Engineer: The target is a Gordonia protein annotated as polyketide cyclase / dehydrase and lipid transport, possibly one domain of it.

Target sequence: MLYTIFRYRIRREGNVDTMPEASATVLVRQPLATVWEYCLIPEHVAALTPGVIGVETVTDGPVTVGTVWRGQMKGLGRAVDWTGEFTRVDAHTATEFSSTESPLEFAISATFAEVRRGVELTYRIRNAGVGGAVGKLADALAIRAYQRSLSANAKKLPRLVDEWAATR

Starting 84-residue minibinder: GKTASEWVKAYANAEEEDKEEILEEFIDFVKEVLAKASGKPVDEISTDLVYDFFWNELFEMNITDEEFYEKAKEFIEKRRKEEQ

This is the structural model for those sequences.
Amino acid sequence: MLYTIFRYRIRREGNVDTMPEASATVLVRQPLATVWEYCLIPEHVAALTPGVIGVETVTDGPVTVGTVWRGQMKGLGRAVDWTGEFTRVDAHTATEFSSTESPLEFAISATFAEVRRGVELTYRIRNAGVGGAVGKLADALAIRAYQRSLSANAKKLPRLVDEWAATR
Amino acid sequence: GKTASEWVKAYANAEEEDKEEILEEFIDFVKEVLAKASGKPVDEISTDLVYDFFWNELFEMNITDEEFYEKAKEFIEKRRKEEQ
Repeated sequence: MLYTIFRYRIRREGNVDTMPEASATVLVRQPLATVWEYCLIPEHVAALTPGVIGVETVTDGPVTVGTVWRGQMKGLGRAVDWTGEFTRVDAHTATEFSSTESPLEFAISATFAEVRRGVELTYRIRNAGVGGAVGKLADALAIRAYQRSLSANAKKLPRLVDEWAATR
Repeated sequence: GKTASEWVKAYANAEEEDKEEILEEFIDFVKEVLAKASGKPVDEISTDLVYDFFWNELFEMNITDEEFYEKAKEFIEKRRKEEQ
């Protein structure tokens, strides 16, 4: 009897609201425009997003709805190529980015809330490659590992924004 | 104790309210495997190492219980080389 301890499957395309989600919220003590600008640089998004190896621009110019990025992510025991586009760019408020060509469908959103002490940045990632079928141990472990990695990356973000702001 | 496949069955058969505890116990089981593979005491094995093993090895299809320990040994050796 063949038995698979862990198996990744690309889920059939469906509503992104049904994909497992990981999220983190951090307080960044920088002006809103600075935090916004930081979060639209591909290398900075790659550093925050678990498993992403690199991100590069395809569409020239300022980030707007329809701007295309491409990159690689670690998945299925190897690096996989993806292409995605921004589906929302509400200046200083929110962005949404969705895969358009990827073996592993994903969507990413960021929201920016100005508060007394700075900016509360919430980063949400929905990823078909993490937490496939409900009730499987492997999927439960994948969701935990992904969330822990995102939380660890986000914890570093205030310092990284501070350092970037000081040197630009 | 349970093998990896027995943990998978236990999780699948458990009541929803018990699944979180079974996941924690599985993580502890993987720590024991990684400790044996590395020759280190289990209390030196972090949960982060379990997650790294997961991302590098647990996505492979058709891993049997017999192969689970061998994959852990391969993972430890690759990690040791990368750290040098």

How does the binder sit?

Analyst: Every structure and binding effect here is predicted by computation, not measured. The binder lies mainly against a target helix. Its Tyr11, Leu23, Phe26, Ile27 and Phe54 cover a hydrophobic patch around target Leu137, Ala140 and Leu141, while its Trp55 meets target Tyr146. Binder Glu20 and Glu24 form salt bridges with target Arg144, and binder Asp48 with target Arg148.

Engineer: The first variant is Ala4Leu + Asn62Asp, in the binder's first helix and a loop. Neither original residue has a steady target contact.

Analyst: It gives a predicted gain and becomes the working design. Neither new residue holds a contact, but the pose shifts: binder Trp55 now lies against target Gly75 and Leu76, with a backbone hydrogen bond to the latter, and binder Asn56 loses its bond to target Lys74. The effect seems indirect, and neither edit can be credited alone.

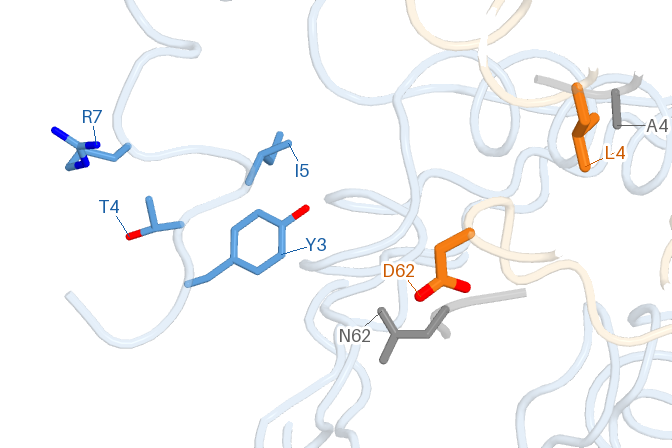
Ala4Leu + Asn62Asp is shown with target Tyr3, Thr4, Ile5 and Arg7, with old side chains gray, new ones orange and target residues blue. Throughout, dashed lines are the polar contacts of just the one model drawn; the text goes by what most predictions agree on, which may be fewer bonds.

Engineer: What about Leu58Glu? That loop leucine only grazes target Gly77.

Analyst: A large predicted loss. The glutamate brushes target Leu76, Gly77 and Arg78, the pose moves, and binder Trp55 and Met61 lose packing. A negative charge may be poorly accommodated here.

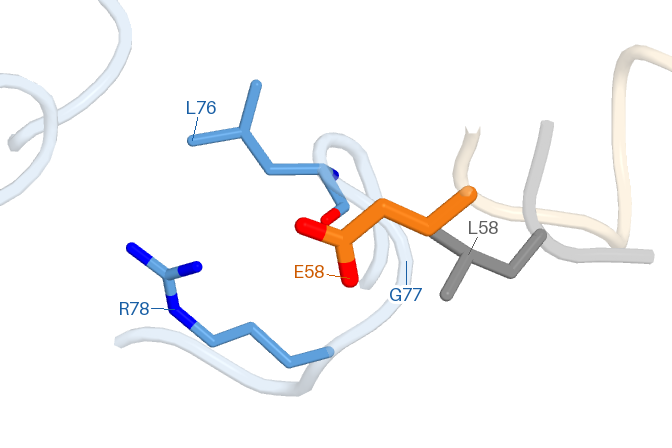
Leu58Glu is shown with target Leu76, Gly77 and Arg78.

Engineer: And Phe26Tyr + Phe59Tyr? Phe26, in the second helix, rests on target Leu137 and Leu141; loop residue Phe59 has no steady contact.

Analyst: The prediction is a loss. Tyr26 keeps both leucines and Tyr59 skims target Ala138, but binder Trp55 loses its contact with target Gly75 and its bond to Leu76. A hydroxyl may suit the leucine patch poorly, though either edit could be responsible.

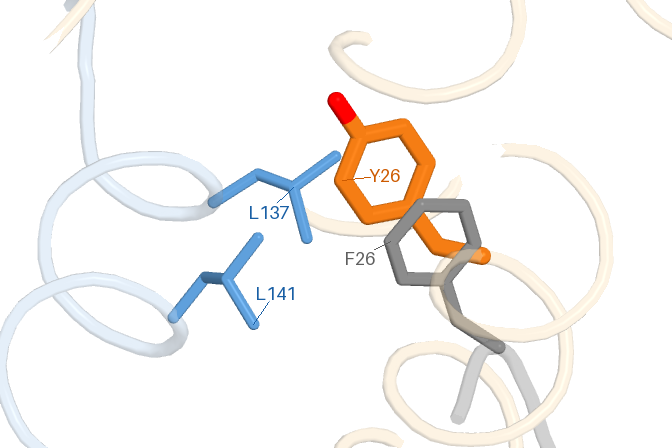
Phe26Tyr is shown with target Leu137 and Leu141.

Engineer: Next is Tyr51Glu + Asp62Asn. Tyr51, in the third helix, touches target Leu141, Arg144, Ala145 and Arg148, hydrogen bonding to Arg144. Binder Asp62 has no steady partner.

Analyst: This is a predicted gain, and both edits carry forward, restoring the original Asn62. Glu51 forms salt bridges with both arginines, while Asn62 grazes target Ala133. In the shifted pose, binder Val8 reaches target Val134, and binder Phe54 reaches target Ala138 and Ala142. Charge pairing is a plausible reason, although it is not isolated.

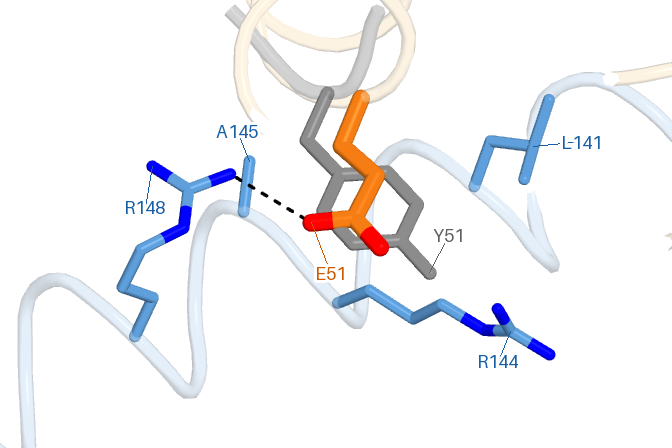
Tyr51Glu is shown with target Leu141, Arg144, Ala145 and Arg148, with the old binder laid onto the new pose.

Engineer: How about Tyr11Trp + Asn56Glu? Tyr11, in the first helix, lies against target Lys136 and Leu137; Asn56, in the third, shares a backbone hydrogen bond with target Gly77.

Analyst: The pair joins the working design with a predicted gain. Trp11 covers target Leu137 and Ala140, while Glu56 only brushes target Leu76 and Gly77. The larger ring may fit the hydrophobic patch better, but the edits' shares are unknown.

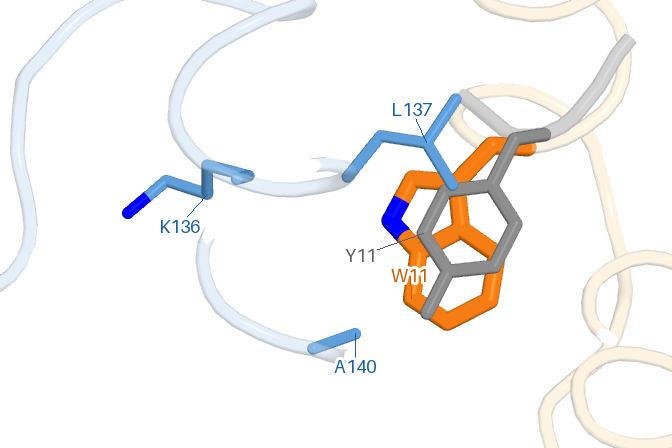
Tyr11Trp is shown with target Lys136, Leu137 and Ala140.

Engineer: Binder Leu58 now rests on target Leu76 and Val130. What does Leu58Arg do?

Analyst: The prediction is essentially unchanged, so leucine stays. Arginine bonds to the backbone of target Val130 and pairs with target Asp139, while binder Val8 loses its packing. These changes may offset each other.

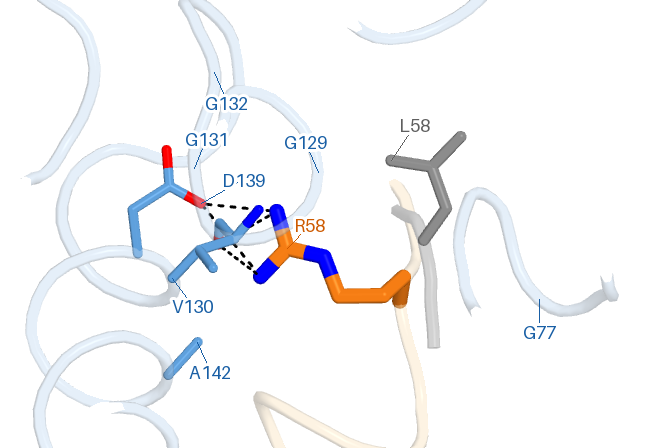
Leu58Arg is shown with target residues including Val130 and Asp139.

Engineer: Take Phe26Met + Asp52Asn. Phe26 touches target Leu137 and Leu141, and Asp52, in the third helix, forms a salt bridge with target Arg148.

Analyst: Here the predicted loss is large. Met26 reaches only Leu137, and Asn52 offers Arg148 a hydrogen bond in place of the bridge. Binder Glu20 also loses its bridge to target Arg144. Reduced hydrophobic coverage and weaker charge pairing could both contribute.

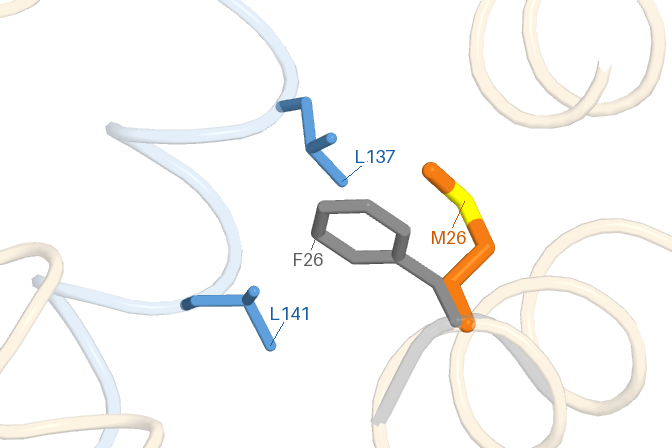
Phe26Met is shown with target Leu137 and Leu141.

Engineer: And Phe26Tyr + Glu51Asp? Phe26 has those same leucine contacts; Glu51 lies against target Arg144 and Ala145 and bridges to Arg148.

Analyst: That brings a large predicted loss. The binder cannot be placed reliably, so there are no contacts to interpret. Aspartate may be too short to pair well, but Tyr26 was also in an earlier losing variant.

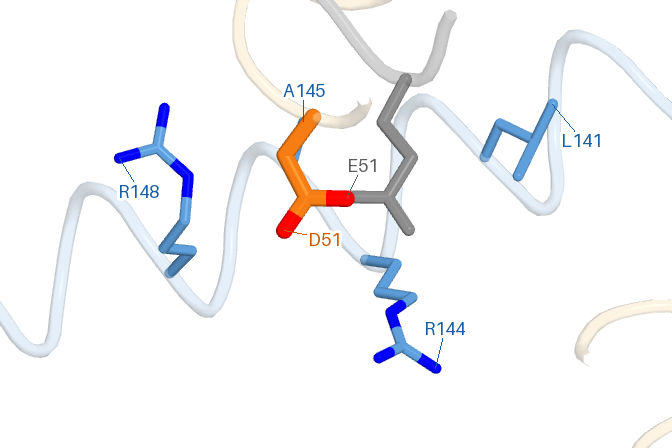
Glu51Asp is shown with target Leu141, Arg144, Ala145 and Arg148.

Engineer: What of Asp48Gln + Trp55Val, both in the third helix? Asp48 holds target Arg148 through packing, a backbone hydrogen bond and a salt bridge. Trp55 spans target Ala142, Ala145 and Tyr146.

Analyst: A large loss is predicted. Gln48 retains only the packing, and Val55 reaches only Ala142. Valine probably cannot cover what the broad ring does, and losing the charge may add to the cost.

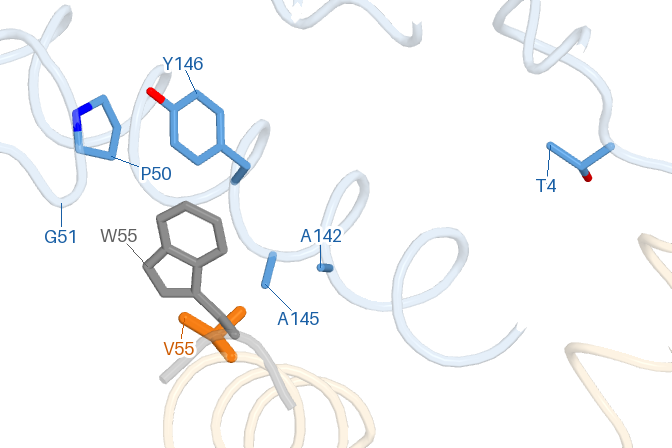
Trp55Val is shown with target residues including Ala142, Ala145 and Tyr146.

Engineer: Binder Leu23, in the second helix, sits on target Ala140 and Leu141. How does Leu23Tyr fare?

Analyst: It suffers a large predicted loss. Tyrosine adds contacts with target Leu137 and Arg144, including a hydrogen bond to the arginine, but binder Trp11 loses target Ala140 and binder Phe54 loses target Ala142. The extra bulk may disturb its neighbours' fit.

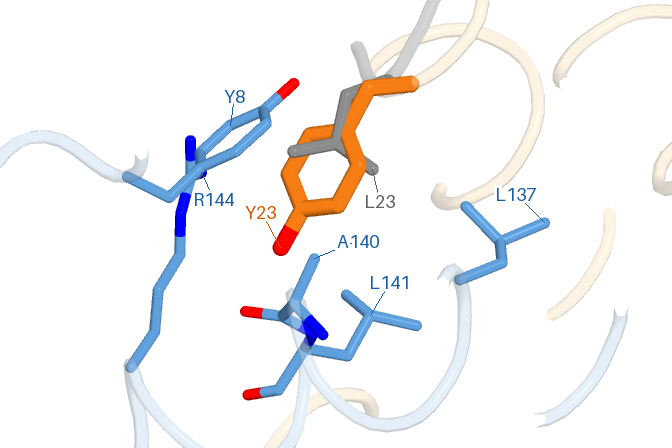
Leu23Tyr is shown with target residues including Leu137, Ala140, Leu141 and Arg144.

Engineer: Consider Trp55Met + Lys78Ser. Trp55 covers target Ala142, Ala145 and Tyr146; Lys78, in the fourth helix, has no lasting contact.

Analyst: This comes out as a predicted loss. Met55 touches the same residues and Ser78 has no steady partner, so the contacts do not explain it. A flexible chain might pack less snugly than a ring, or serine might weaken its helix.

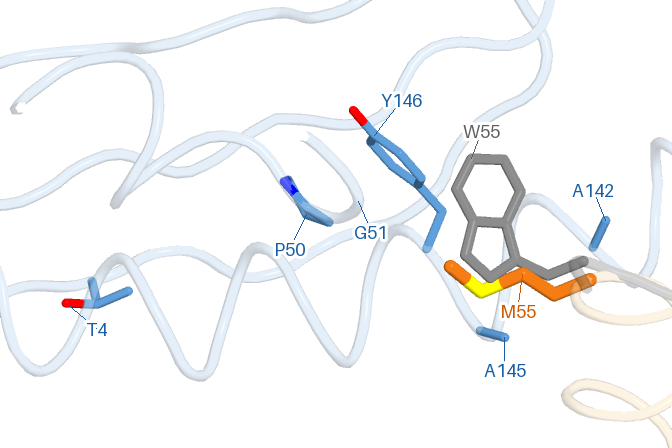
Trp55Met is shown with target residues including Ala142, Ala145 and Tyr146.

Engineer: And Asp48Glu + Phe59Asp? Asp48 pairs with target Arg148, and Phe59 now skims target Val134.

Analyst: There is no appreciable predicted change, and neither edit is kept. Glu48 retains the packing and backbone bond without the salt bridge, and Asp59 rests on target Gly77. A bridge gained between binder Glu24 and target Arg144 may compensate.

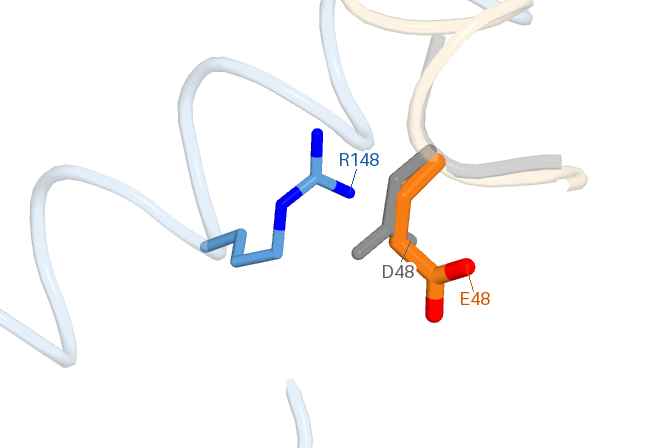
Asp48Glu is shown with target Arg148.

Engineer: What about Glu57Ser? That loop glutamate lightly touches target Leu76.

Analyst: It yields a predicted gain and enters the working design. Serine makes the same light touch, so the contacts offer no explanation. Removing a charge beside binder Glu56 might ease local repulsion.

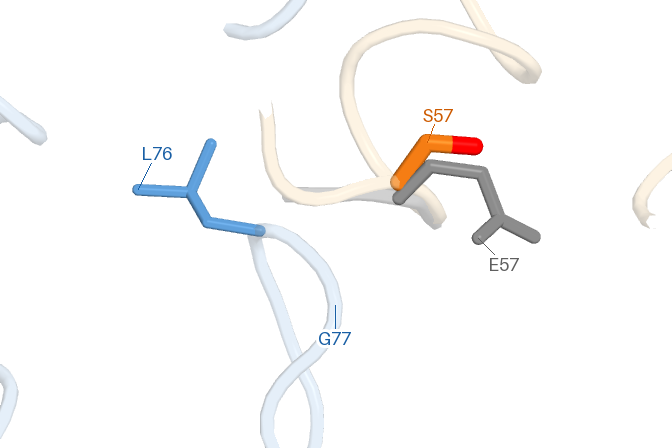
Glu57Ser is shown with target Leu76 and Gly77.

Engineer: Binder Phe54, in the third helix, covers target Ala138, Leu141 and Ala142. What happens with Phe54Leu?

Analyst: A predicted loss. Leucine keeps Leu141 but misses both alanines, suggesting that the ring's reach matters over these small side chains.

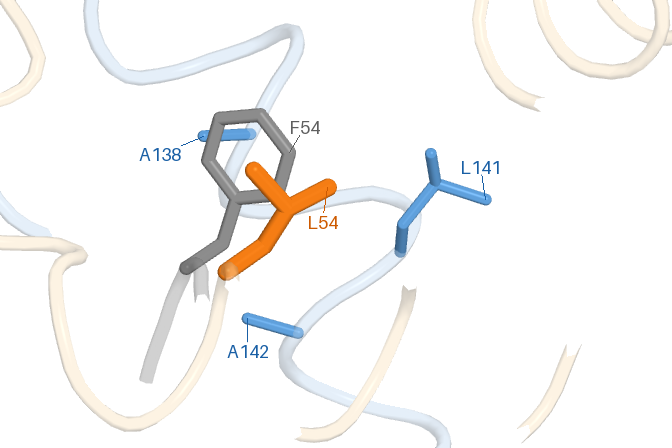
Phe54Leu is shown with target Ala138, Leu141 and Ala142.

Engineer: And Asp48Glu + Phe54Val, changing that same ring and a partner of target Arg148?

Analyst: The predicted loss is large, and no dependable pose emerges. Asp48Glu was tolerated in another pairing, so the small valine is the likelier cause, consistent with the leucine result.

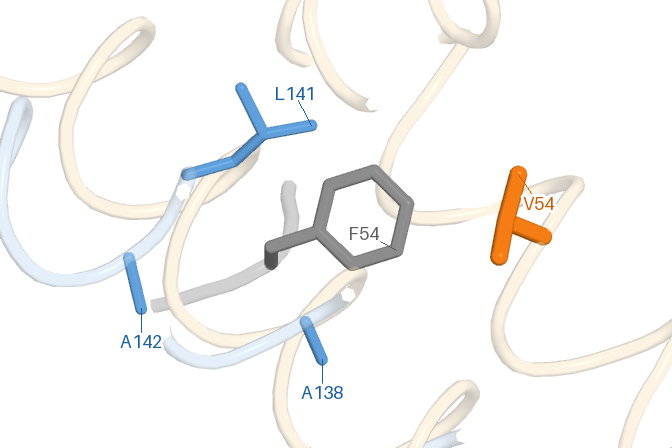
Phe54Val is shown with target Ala138, Leu141 and Ala142, with the variant laid onto the earlier design's pose.

Engineer: How about Leu23Val, where the leucine touches target Ala140 and Leu141?

Analyst: That is a predicted loss. Valine retains only Leu141, while binder Trp11 loses target Ala140 and binder Leu58 loses target Val130. Together with the tyrosine result, this suggests a site sized for leucine.

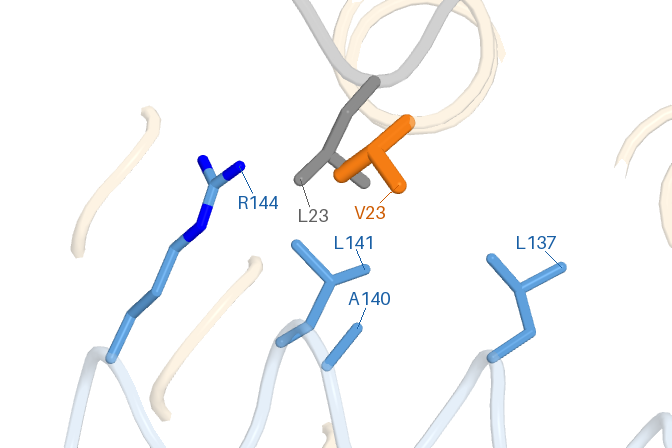
Leu23Val is shown with target Leu137, Ala140, Leu141 and Arg144.

Engineer: Which design is best overall?

Analyst: The one carrying Ala4Leu + Tyr11Trp + Tyr51Glu + Asn56Glu + Glu57Ser, which has a confidently modelled interface and a large predicted gain over the start.

Its sequence: GKTLSEWVKAWANAEEEDKEEILEEFIDFVKEVLAKASGKPVDEISTDLVEDFFWESLFEMNITDEEFYEKAKEFIEKRRKEEQ

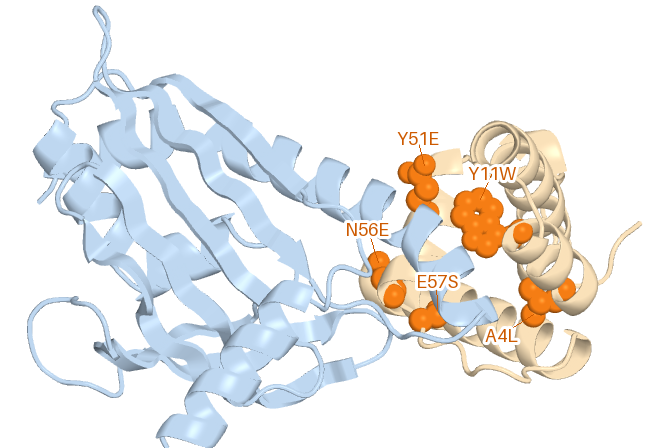
The final complex is shown with the target pale blue, the binder pale orange and side chains that differ from the start as orange spheres.

Engineer: So what does this target want from a binder?

Analyst: The predictions favor close hydrophobic coverage of the target helix from Leu137 to Tyr146, supplied by aromatic rings at binder positions 11, 26, 54 and 55, leucine at 23 and isoleucine at 27. They also favor acidic partners for target Arg144 and Arg148: binder Glu51, alongside Glu20, Glu24, Asp48 and Asp52. In the binder's loop, they prefer serine to glutamate at 57 and accept leucine or arginine at 58.

They argue against glutamate at 58, a smaller side chain at 54, and tyrosine or valine at 23. Less certainly, because those edits came in pairs, they discourage replacing binder Phe26 or Trp55, shortening Glu51, or neutralizing the acids facing target Arg148.